Client: The target is an ATPase from Bacteroidota, and the chain shown may be only one domain of it. Its sequence: MSTLIILEAKPECEIVTKRLLNFTREAVYTVWTDPKHLKKWWGPKGFSNTFNRYDFVEGGKWSFVMHGPTQGNYNNECVFVRIKPRELVVWNHESPPVFQGEVIFEEISPSQTKVTYKMKFHTIEECKKLRGIVPGKNEENLDRLEAELTMINLSYNASPNTFG
The binder is a minibinder of 67 residues. The starting sequence: MLINKKDVGITLEDTADEVREKLRKYNKKLKKEKGISFSEDTLENIVFGFVMTDEDSLEIDSKFVIQ

The predicted pose of the binder on its target:
Amino acid sequence: MSTLIILEAKPECEIVTKRLLNFTREAVYTVWTDPKHLKKWWGPKGFSNTFNRYDFVEGGKWSFVMHGPTQGNYNNECVFVRIKPRELVVWNHESPPVFQGEVIFEEISPSQTKVTYKMKFHTIEECKKLRGIVPGKNEENLDRLEAELTMINLSYNASPNTFG
Amino acid sequence: MLINKKDVGITLEDTADEVREKLRKYNKKLKKEKGISFSEDTLENIVFGFVMTDEDSLEIDSKFVIQ
């Protein structure tokens, strides 16, 4: 049974990745939280996703399979803990590796958003196990977020006014 | 191609760095003994798969096998 409590993690128990994006907070939040977008960019370079469930409410379940670029299928079972629209999403990753994910969206200017993505672990040892690879993989993940935002923006600009 | 933690020598206590070093050694052994190998990018994906799951083995598409 998942607890719906935000973890207070010490620096040794978390992996933090930050990115300044030249997009509105609404756009970044939408691309992060709308499953039709999220499934395209979630995961390190080369991964794809099959979403089995995405109940985007506090206590809702997010179940998906990540398909690795070299083959491999990784079951992920998560529960949303906190949702503050356009500001914060927190989820418990309950399948291995166990951690709490947290993303913070800060409006730096009307056209710039800072994303802070945290993976919070219950122990230093769990965090140490992943620190040698996860930071780089999380940078790849945020590169994919930025690419998805850019692609959506270019598609809009390339076909700005065809209604039909 | 199946890659098994047991054959590589990976344990549940291994960090990503330890898994990487064991996989690099295993890769060198594959090259000497069977004439096949994986790129460093493929090895990194194998490391990720082993540390981000409880899976004892990973199926690697043959297109990622060099030679």
């Amino acid at each position: 049974m998942s607890t719906l409590i935000i973890l207070e993690a010490k620096p040794e128990c978390e992996i933090v990745t930050k990115r300044l994006l030249n997009f509105t907070r609404e756009a970044v939040y939408t691309v992060w939280t709308d499953p039709k977008h999220l499934k395209k960019w979630w995961g390190p370079k080369g991964f794809s996703n099959t979403f089995n469930r995405y109940d985007f409410v506090e206590g809702g379940k997010w179940s998906f399979v990540m398909h690795g670029p070299t083959q491999g299928n990784y079951n992920n079972e998560c529960v949303f803990v906190r949702i503050k629209p356009r500001e914060l999403v927190v989820w418990n990753h309950e399948s291995p590796p166990v951690f709490q994910g947290e993303v913070i969206f800060e409006e730096i200017s009307p056209s710039q958003t800072k994303v802070t993505y945290k993976m919070k672990f219950h122990t230093i040892e769990e965090c140490k196990k992943l620190r040698g690879i996860v930071p780089g993989k999380n940078e790849e993940n945020l590169d994919r977020l930025e690419a998805e935002l850019t692609m959506i923006n270019l598609s809009y600009n390339a076909s700005p006014n065809t209604f039909g | 191609m199946l890659i098994n933690k047991k054959d590589v020598g990976i344990t549940l206590e291994d960090t990503a760095d330890e898994v990487r070093e064991k996989l690099r050694k295993y890769n060198k052994k594959l090259k000497k003994e069977k004439g096949i190998s994986f790129s460093e990018d493929t090895l990194e994906n194998i490391v990720f798969g082993f540390v981000m799951t409880d899976e004892d083995s990973l199926e690697i598409d043959s297109k990622f096998v060099i030679q």
Where on the target does it sit, and what holds it there?

Consultant: Every structure and every binding outcome here is a computational prediction; nothing has been measured. In the model, the binder covers two neighbouring areas of the target. One is the stretch from K128 to K137, a helix, a short loop and another helix, with P44 and F47 beside it. The other is P69 to Y74, a loop running into a strand, with P96 and P97 nearby. The binder's first helix and the loop before it meet K129, G132 and I133. Its second helix spans both areas: N45 reaches P69, T70 and K137, F48 lies against P44, F47, I133 and K137, and V51 and M52 cover L130. The loops further along the binder touch Y74, P96, P69 and T70.

Client: Take R20->E in the first helix with F64->L in a loop near the binder's end. Is the predicted binding to the target lower or higher after both?

Consultant: Lower, by a plain margin, so the starting design remains the running best. The R20 side chain hydrogen-bonds to the backbone of the target's G132, and E20 makes no lasting contact. L64 still touches T70 but loses P69. A new salt bridge from the binder's E44 to K137 doesn't make up the difference. A likely reason is the lost arginine bond, though the smaller side chain at 64 may share the blame.

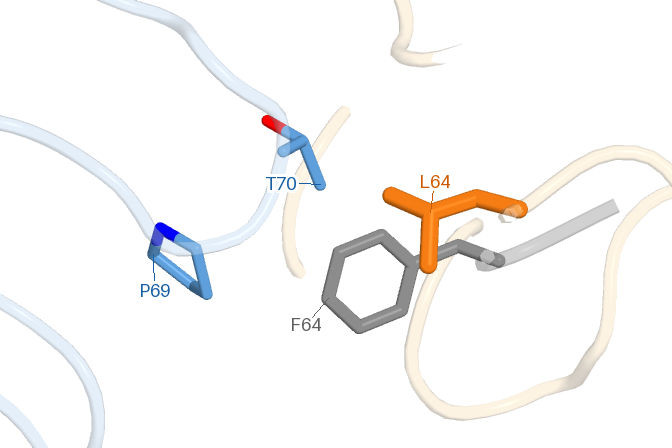
F64->L in close-up, with the old side chain gray, the new one orange, and the target's P69 and T70 blue. Each close-up shows one of several predicted models, with close polar atoms joined by dashes; a bond that most other predictions lack is treated as absent in the text.

Client: Were the binder to carry D17->L in the first helix and T53->V in the loop after the second, how would it be expected to fare against the running best?

Consultant: Likely much worse, and neither replacement is kept. L17 gains contact with G132, and V53 stays against Y74 as T53 did. Elsewhere, L12 loses its backbone hydrogen bond to K129, and N45 loses its bond to K137. Those losses fit the drop, but this variant alone can't say which replacement causes them.

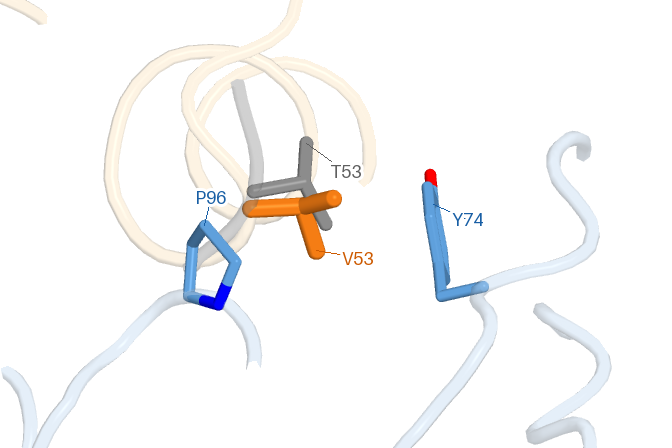
T53->V in close-up, with the target's Y74 and P96.

Client: Next, L12->Q in the loop before the first helix, and V47->F in the second helix. After these, does the binder bind the target more or less avidly in the predictions?

Consultant: Much less avidly, it seems, so the starting design still leads. F47 rests on I133, just as V47 did. The damage shows around the first helix: the backbone bonds from L12 and A16 to K129 both disappear, as does T15's contact with K129. Perhaps the bulkier phenylalanine shifts that helix, but the change at 12 could contribute too.

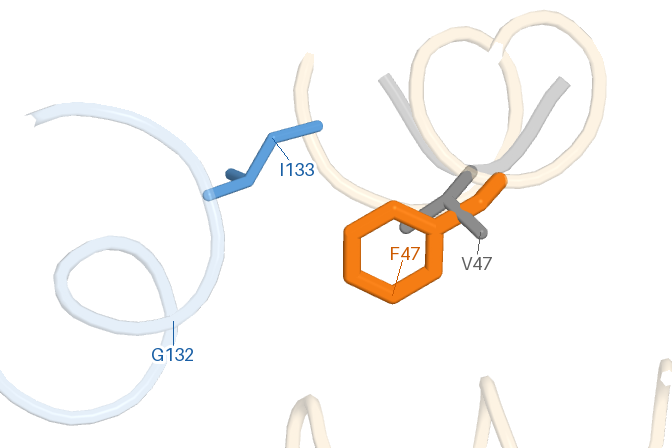
V47->F in close-up, with the target's G132 and I133.

Client: Can you tell me whether R20->Q in the first helix plus E44->K in the second improves or worsens predicted binding?

Consultant: Worsens it, plainly, and the running best is unchanged. Q20, like E20 earlier, has no steady contact with the target, so the bond to G132's backbone is gone again. K44 lies against I133, but it also puts a positive charge near the target's K137, where like charges would repel. Either change could account for the result.

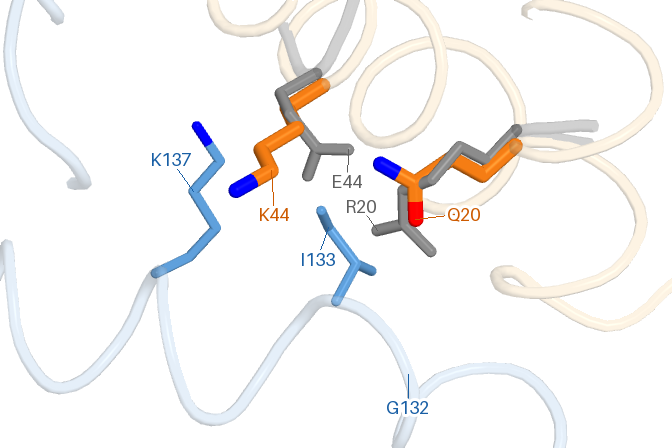
R20->Q and E44->K in close-up, with the target's G132, I133 and K137.

Client: What happens to predicted affinity for the target when A16->L in the first helix and V51->A in the second are introduced together?

Consultant: Affinity falls sharply, and the pair is dropped. In the running best, A16 sits against G132 and I133 and bonds backbone to backbone with K129, while V51 covers L130. For this variant the model can't place the binder reliably, so there are no new contacts to compare. One inference is that leucine is too large for the spot alanine fills, but the trimmed residue at 51 is an equally open suspect.

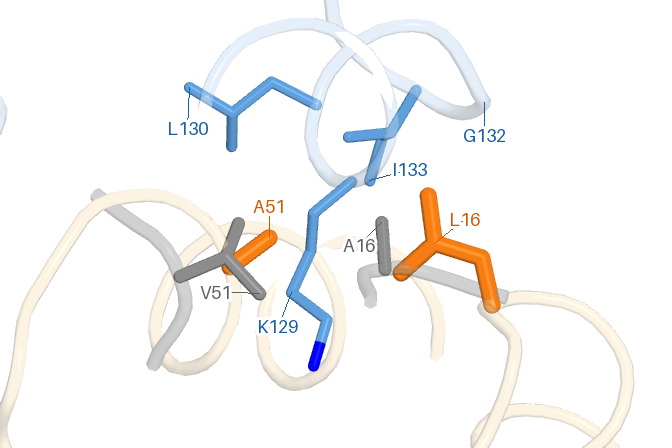
A16->L and V51->A in close-up, with the target's K129, L130, G132 and I133.

Client: Now T42->V and N45->D, both in the second helix. Is predicted binding lower or higher?

Consultant: Higher, by a plain margin, so both replacements carry forward into a new running best. V42 keeps T42's contact with T70. D45 gives up N45's bond to K137 and its contact with P69, but hydrogen-bonds to T70. F48 also reaches Y74, while L12's backbone bond to K129 is lost. The contacts are a mixed ledger that doesn't clearly explain the gain, and the two replacements can't be separated here.

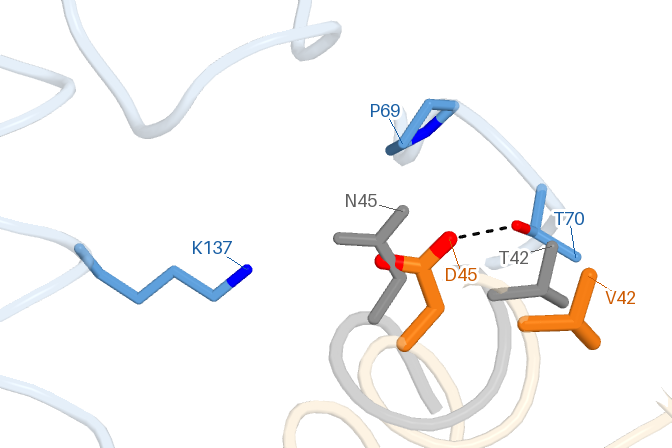
T42->V and N45->D in close-up, with the target's P69, T70 and K137.

Client: Were the binder to carry G49->Y, also in the second helix, how would it be expected to fare against that new running best?

Consultant: Likely better, again plainly, and Y49 is carried forward. G49 has almost no contact with the target. Y49 lies against G72 and Y74, and its backbone hydrogen-bonds to Y74. M52 also meets Y74, and I60 meets T70. This is a single replacement, so the gain belongs to it, probably because a large aromatic side chain covers surface that glycine leaves bare.

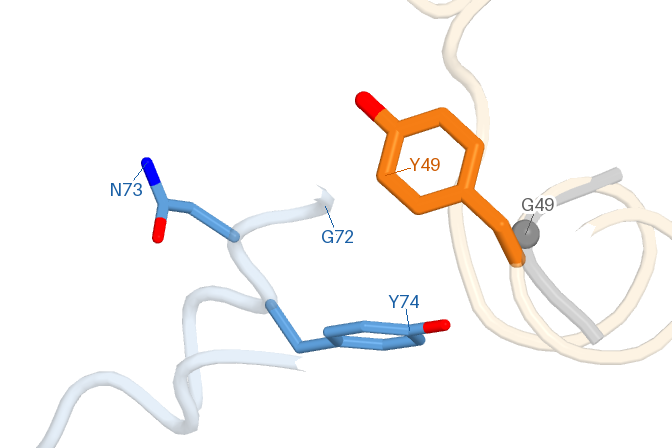
G49->Y in close-up, with the target's G72, N73 and Y74.

Client: Try Y49->F together with D61->G, the latter in a loop. Does the binder then bind more or less avidly in the predictions?

Consultant: Apparently neither; binding looks unchanged, and the running best stays as it is. F49 keeps every contact Y49 has, including the backbone bond to Y74. G61 trades D61's side-chain contact with Q71 for a backbone hydrogen bond to it. D45's bond to T70 and I60's contact there are lost. It seems that the ring at 49 matters more than its hydroxyl, unless the change at 61 hides a cost.

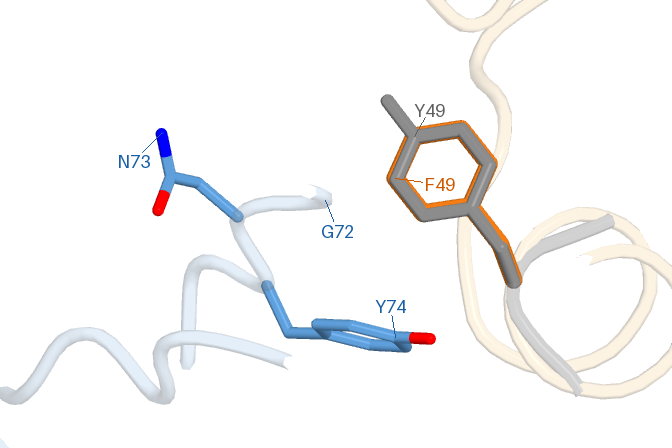
Y49->F in close-up, with the target's G72, N73 and Y74.

Client: Can you tell me whether D14->F, in the loop before the first helix, and D45->N improve or worsen predicted binding?

Consultant: Neither; the pair looks neutral and isn't adopted. Residue 14 stays at the fringe of K129 whichever side chain it carries. N45 matches D45, with the same hydrogen bond to T70 and the same contact. Both side chains are polar and similar in size, which may be why they seem interchangeable here.

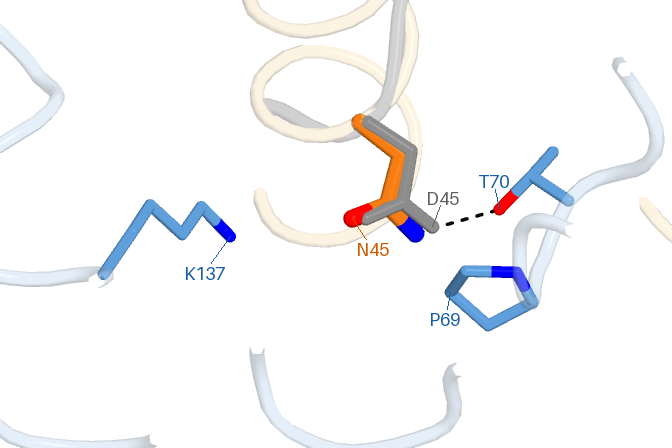
D45->N in close-up, with the target's P69, T70 and K137.

Client: What happens to predicted affinity when V42->Y is introduced?

Consultant: Affinity falls, plainly, so V42 stays. Y42 makes fuller contact with T70 than V42 does, and D61 gains a hydrogen bond to Q71. Yet D45 and I60 both lose their contact with T70. A reasonable inference is that the bulky ring crowds its neighbours away from that residue.

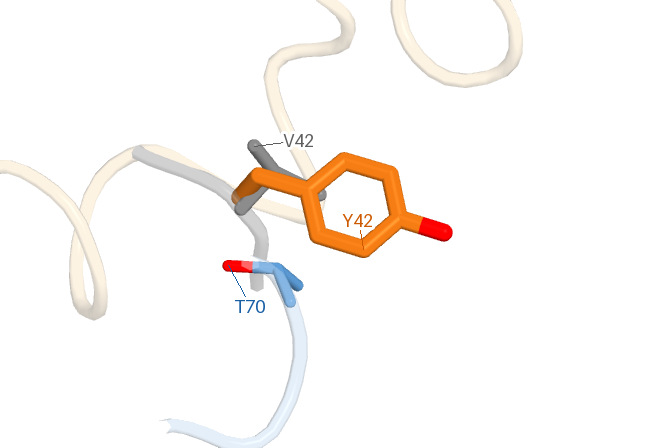
V42->Y in close-up, with the target's T70.

Client: Is predicted binding lower or higher after Y49->R?

Consultant: Much lower, and Y49 is retained. The R49 side chain hydrogen-bonds to the backbone of Q71 and still touches Y74, but contact with G72 and the backbone bond to Y74 are gone. D45 also loses its bond to T70, F48 its contact with P44, and I60 its contact with T70. A flexible, charged chain seems a poor substitute for an aromatic ring here.

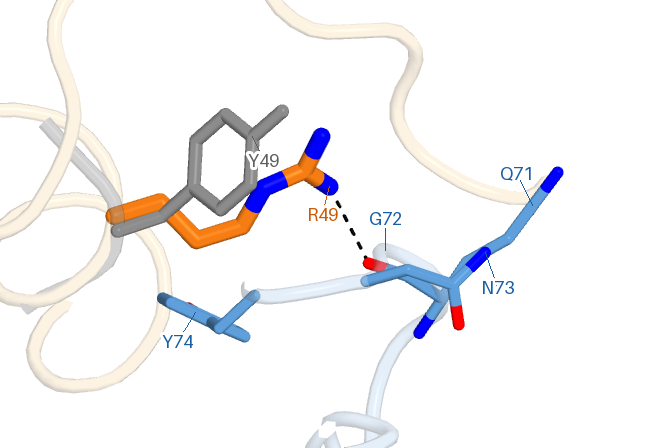
Y49->R in close-up, with the target's Q71, G72, N73 and Y74.

Client: Were the binder to carry D61->E, how would it be expected to fare against the running best?

Consultant: Likely on par, so D61 is left in place. Both side chains rest against Q71, and nothing else at the interface changes. The two acids share a charge and differ only slightly in length, which fits the flat result.

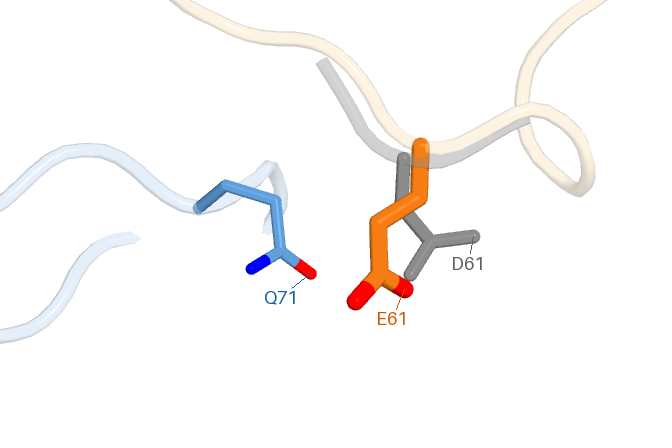
D61->E in close-up, with the target's Q71.

Client: Next, Y49->L with L58->D, the second in a strand. More or less avid, by the predictions?

Consultant: Far less avid, it seems, and the running best holds. L49 still touches Y74 but loses G72 and the backbone bond, and M52 no longer reaches Y74. L58 only grazes T70, Q71 and G72, and D58 makes no steady contact at all. Losing the ring at 49 is a plausible cause, but a charge in place of a greasy side chain at 58 may hurt as well.

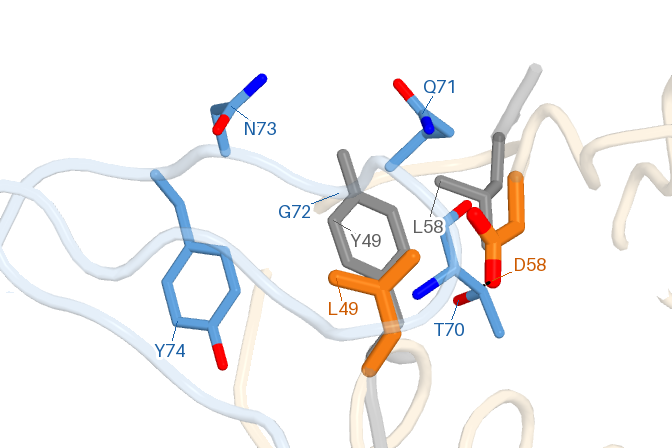
Y49->L and L58->D in close-up, with the target's T70, Q71, G72, N73 and Y74.

Client: Does E44->W with L58->K improve or worsen predicted binding?

Consultant: Worsens it, by a large margin, so neither is kept. W44 gains contact with I133 and K137, and K58 stays at the edge of Q71 and G72. Meanwhile A16 and R20 lose G132, and V47 loses I133. The large tryptophan may push the first helix off its footing, though the new charge at 58 can't be cleared.

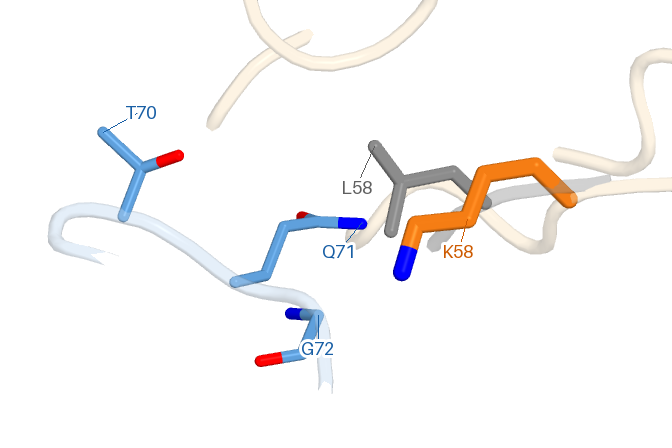
L58->K in close-up, with the target's T70, Q71 and G72.

Client: What happens to predicted affinity with T53->V alone?

Consultant: Affinity holds steady, and T53 stays. Either side chain rests against Y74, and the two are nearly the same size. This also casts more suspicion on D17->L for the heavy loss when the two were paired, though that variant was built on an earlier background.

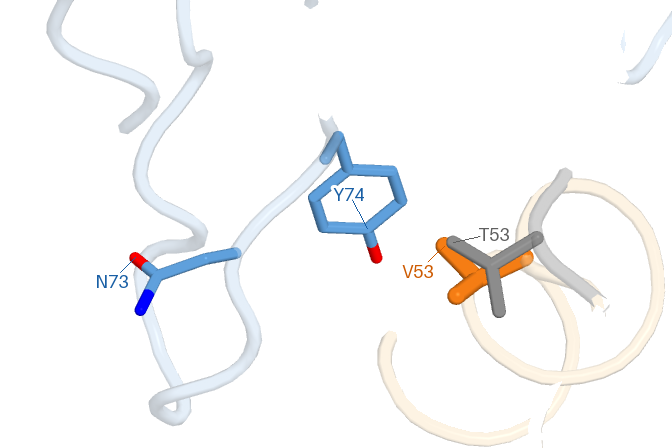
T53->V in close-up, with the target's N73 and Y74.

Client: And L12->V: is predicted binding lower or higher?

Consultant: Neither; essentially the same, so L12 remains. Both side chains only skirt K129, and F64 picks up a contact with Q71. With so little touching the target at this position, a modest change in size would be expected to matter little.

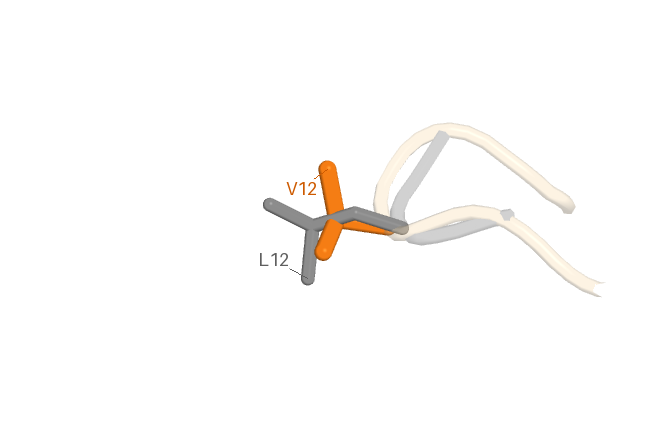
L12->V in close-up; no target residue lies close enough to be drawn.

Client: Which design leads overall?

Consultant: The one carrying T42->V, N45->D and G49->Y, which is predicted to bind far better than the starting design, with a confidently modelled interface.
The final sequence: MLINKKDVGITLEDTADEVREKLRKYNKKLKKEKGISFSEDVLEDIVFYFVMTDEDSLEIDSKFVIQ

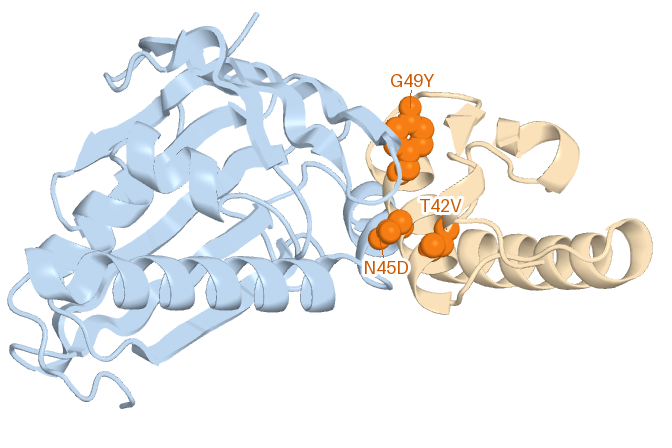
The whole final complex, target pale blue and binder pale orange, with the side chains that differ from the start as orange spheres.

Client: So what does this target want from a binder?

Consultant: Above all, the predictions favor an aromatic side chain at 49, against G72 and Y74. Tyrosine beats glycine there, phenylalanine looks equivalent in a paired test, and arginine alone is very costly. Leucine also does badly, though only alongside a change at 58.

Near T70, they favor a small side chain at 42, since tyrosine there is worse, and a compact polar one at 45, where aspartate and asparagine look alike.

Around K129 to I133, the safer course is to keep R20 for its bond to G132's backbone, a small A16, and V47 and V51 against I133 and L130. The evidence is softer here, because every replacement at these positions came with another. The same doubt covers L58, where both charged replacements sat in much weaker variants, and E44, where lysine and tryptophan did too.

Positions 12, 53 and 61 tolerate close substitutes: valine at 12 or 53, glutamate at 61. What to avoid is bulk that displaces neighbouring contacts, and charge where an aromatic or greasy side chain already covers the target. A new contact is no guarantee of a gain: several of the weaker variants made one while losing others.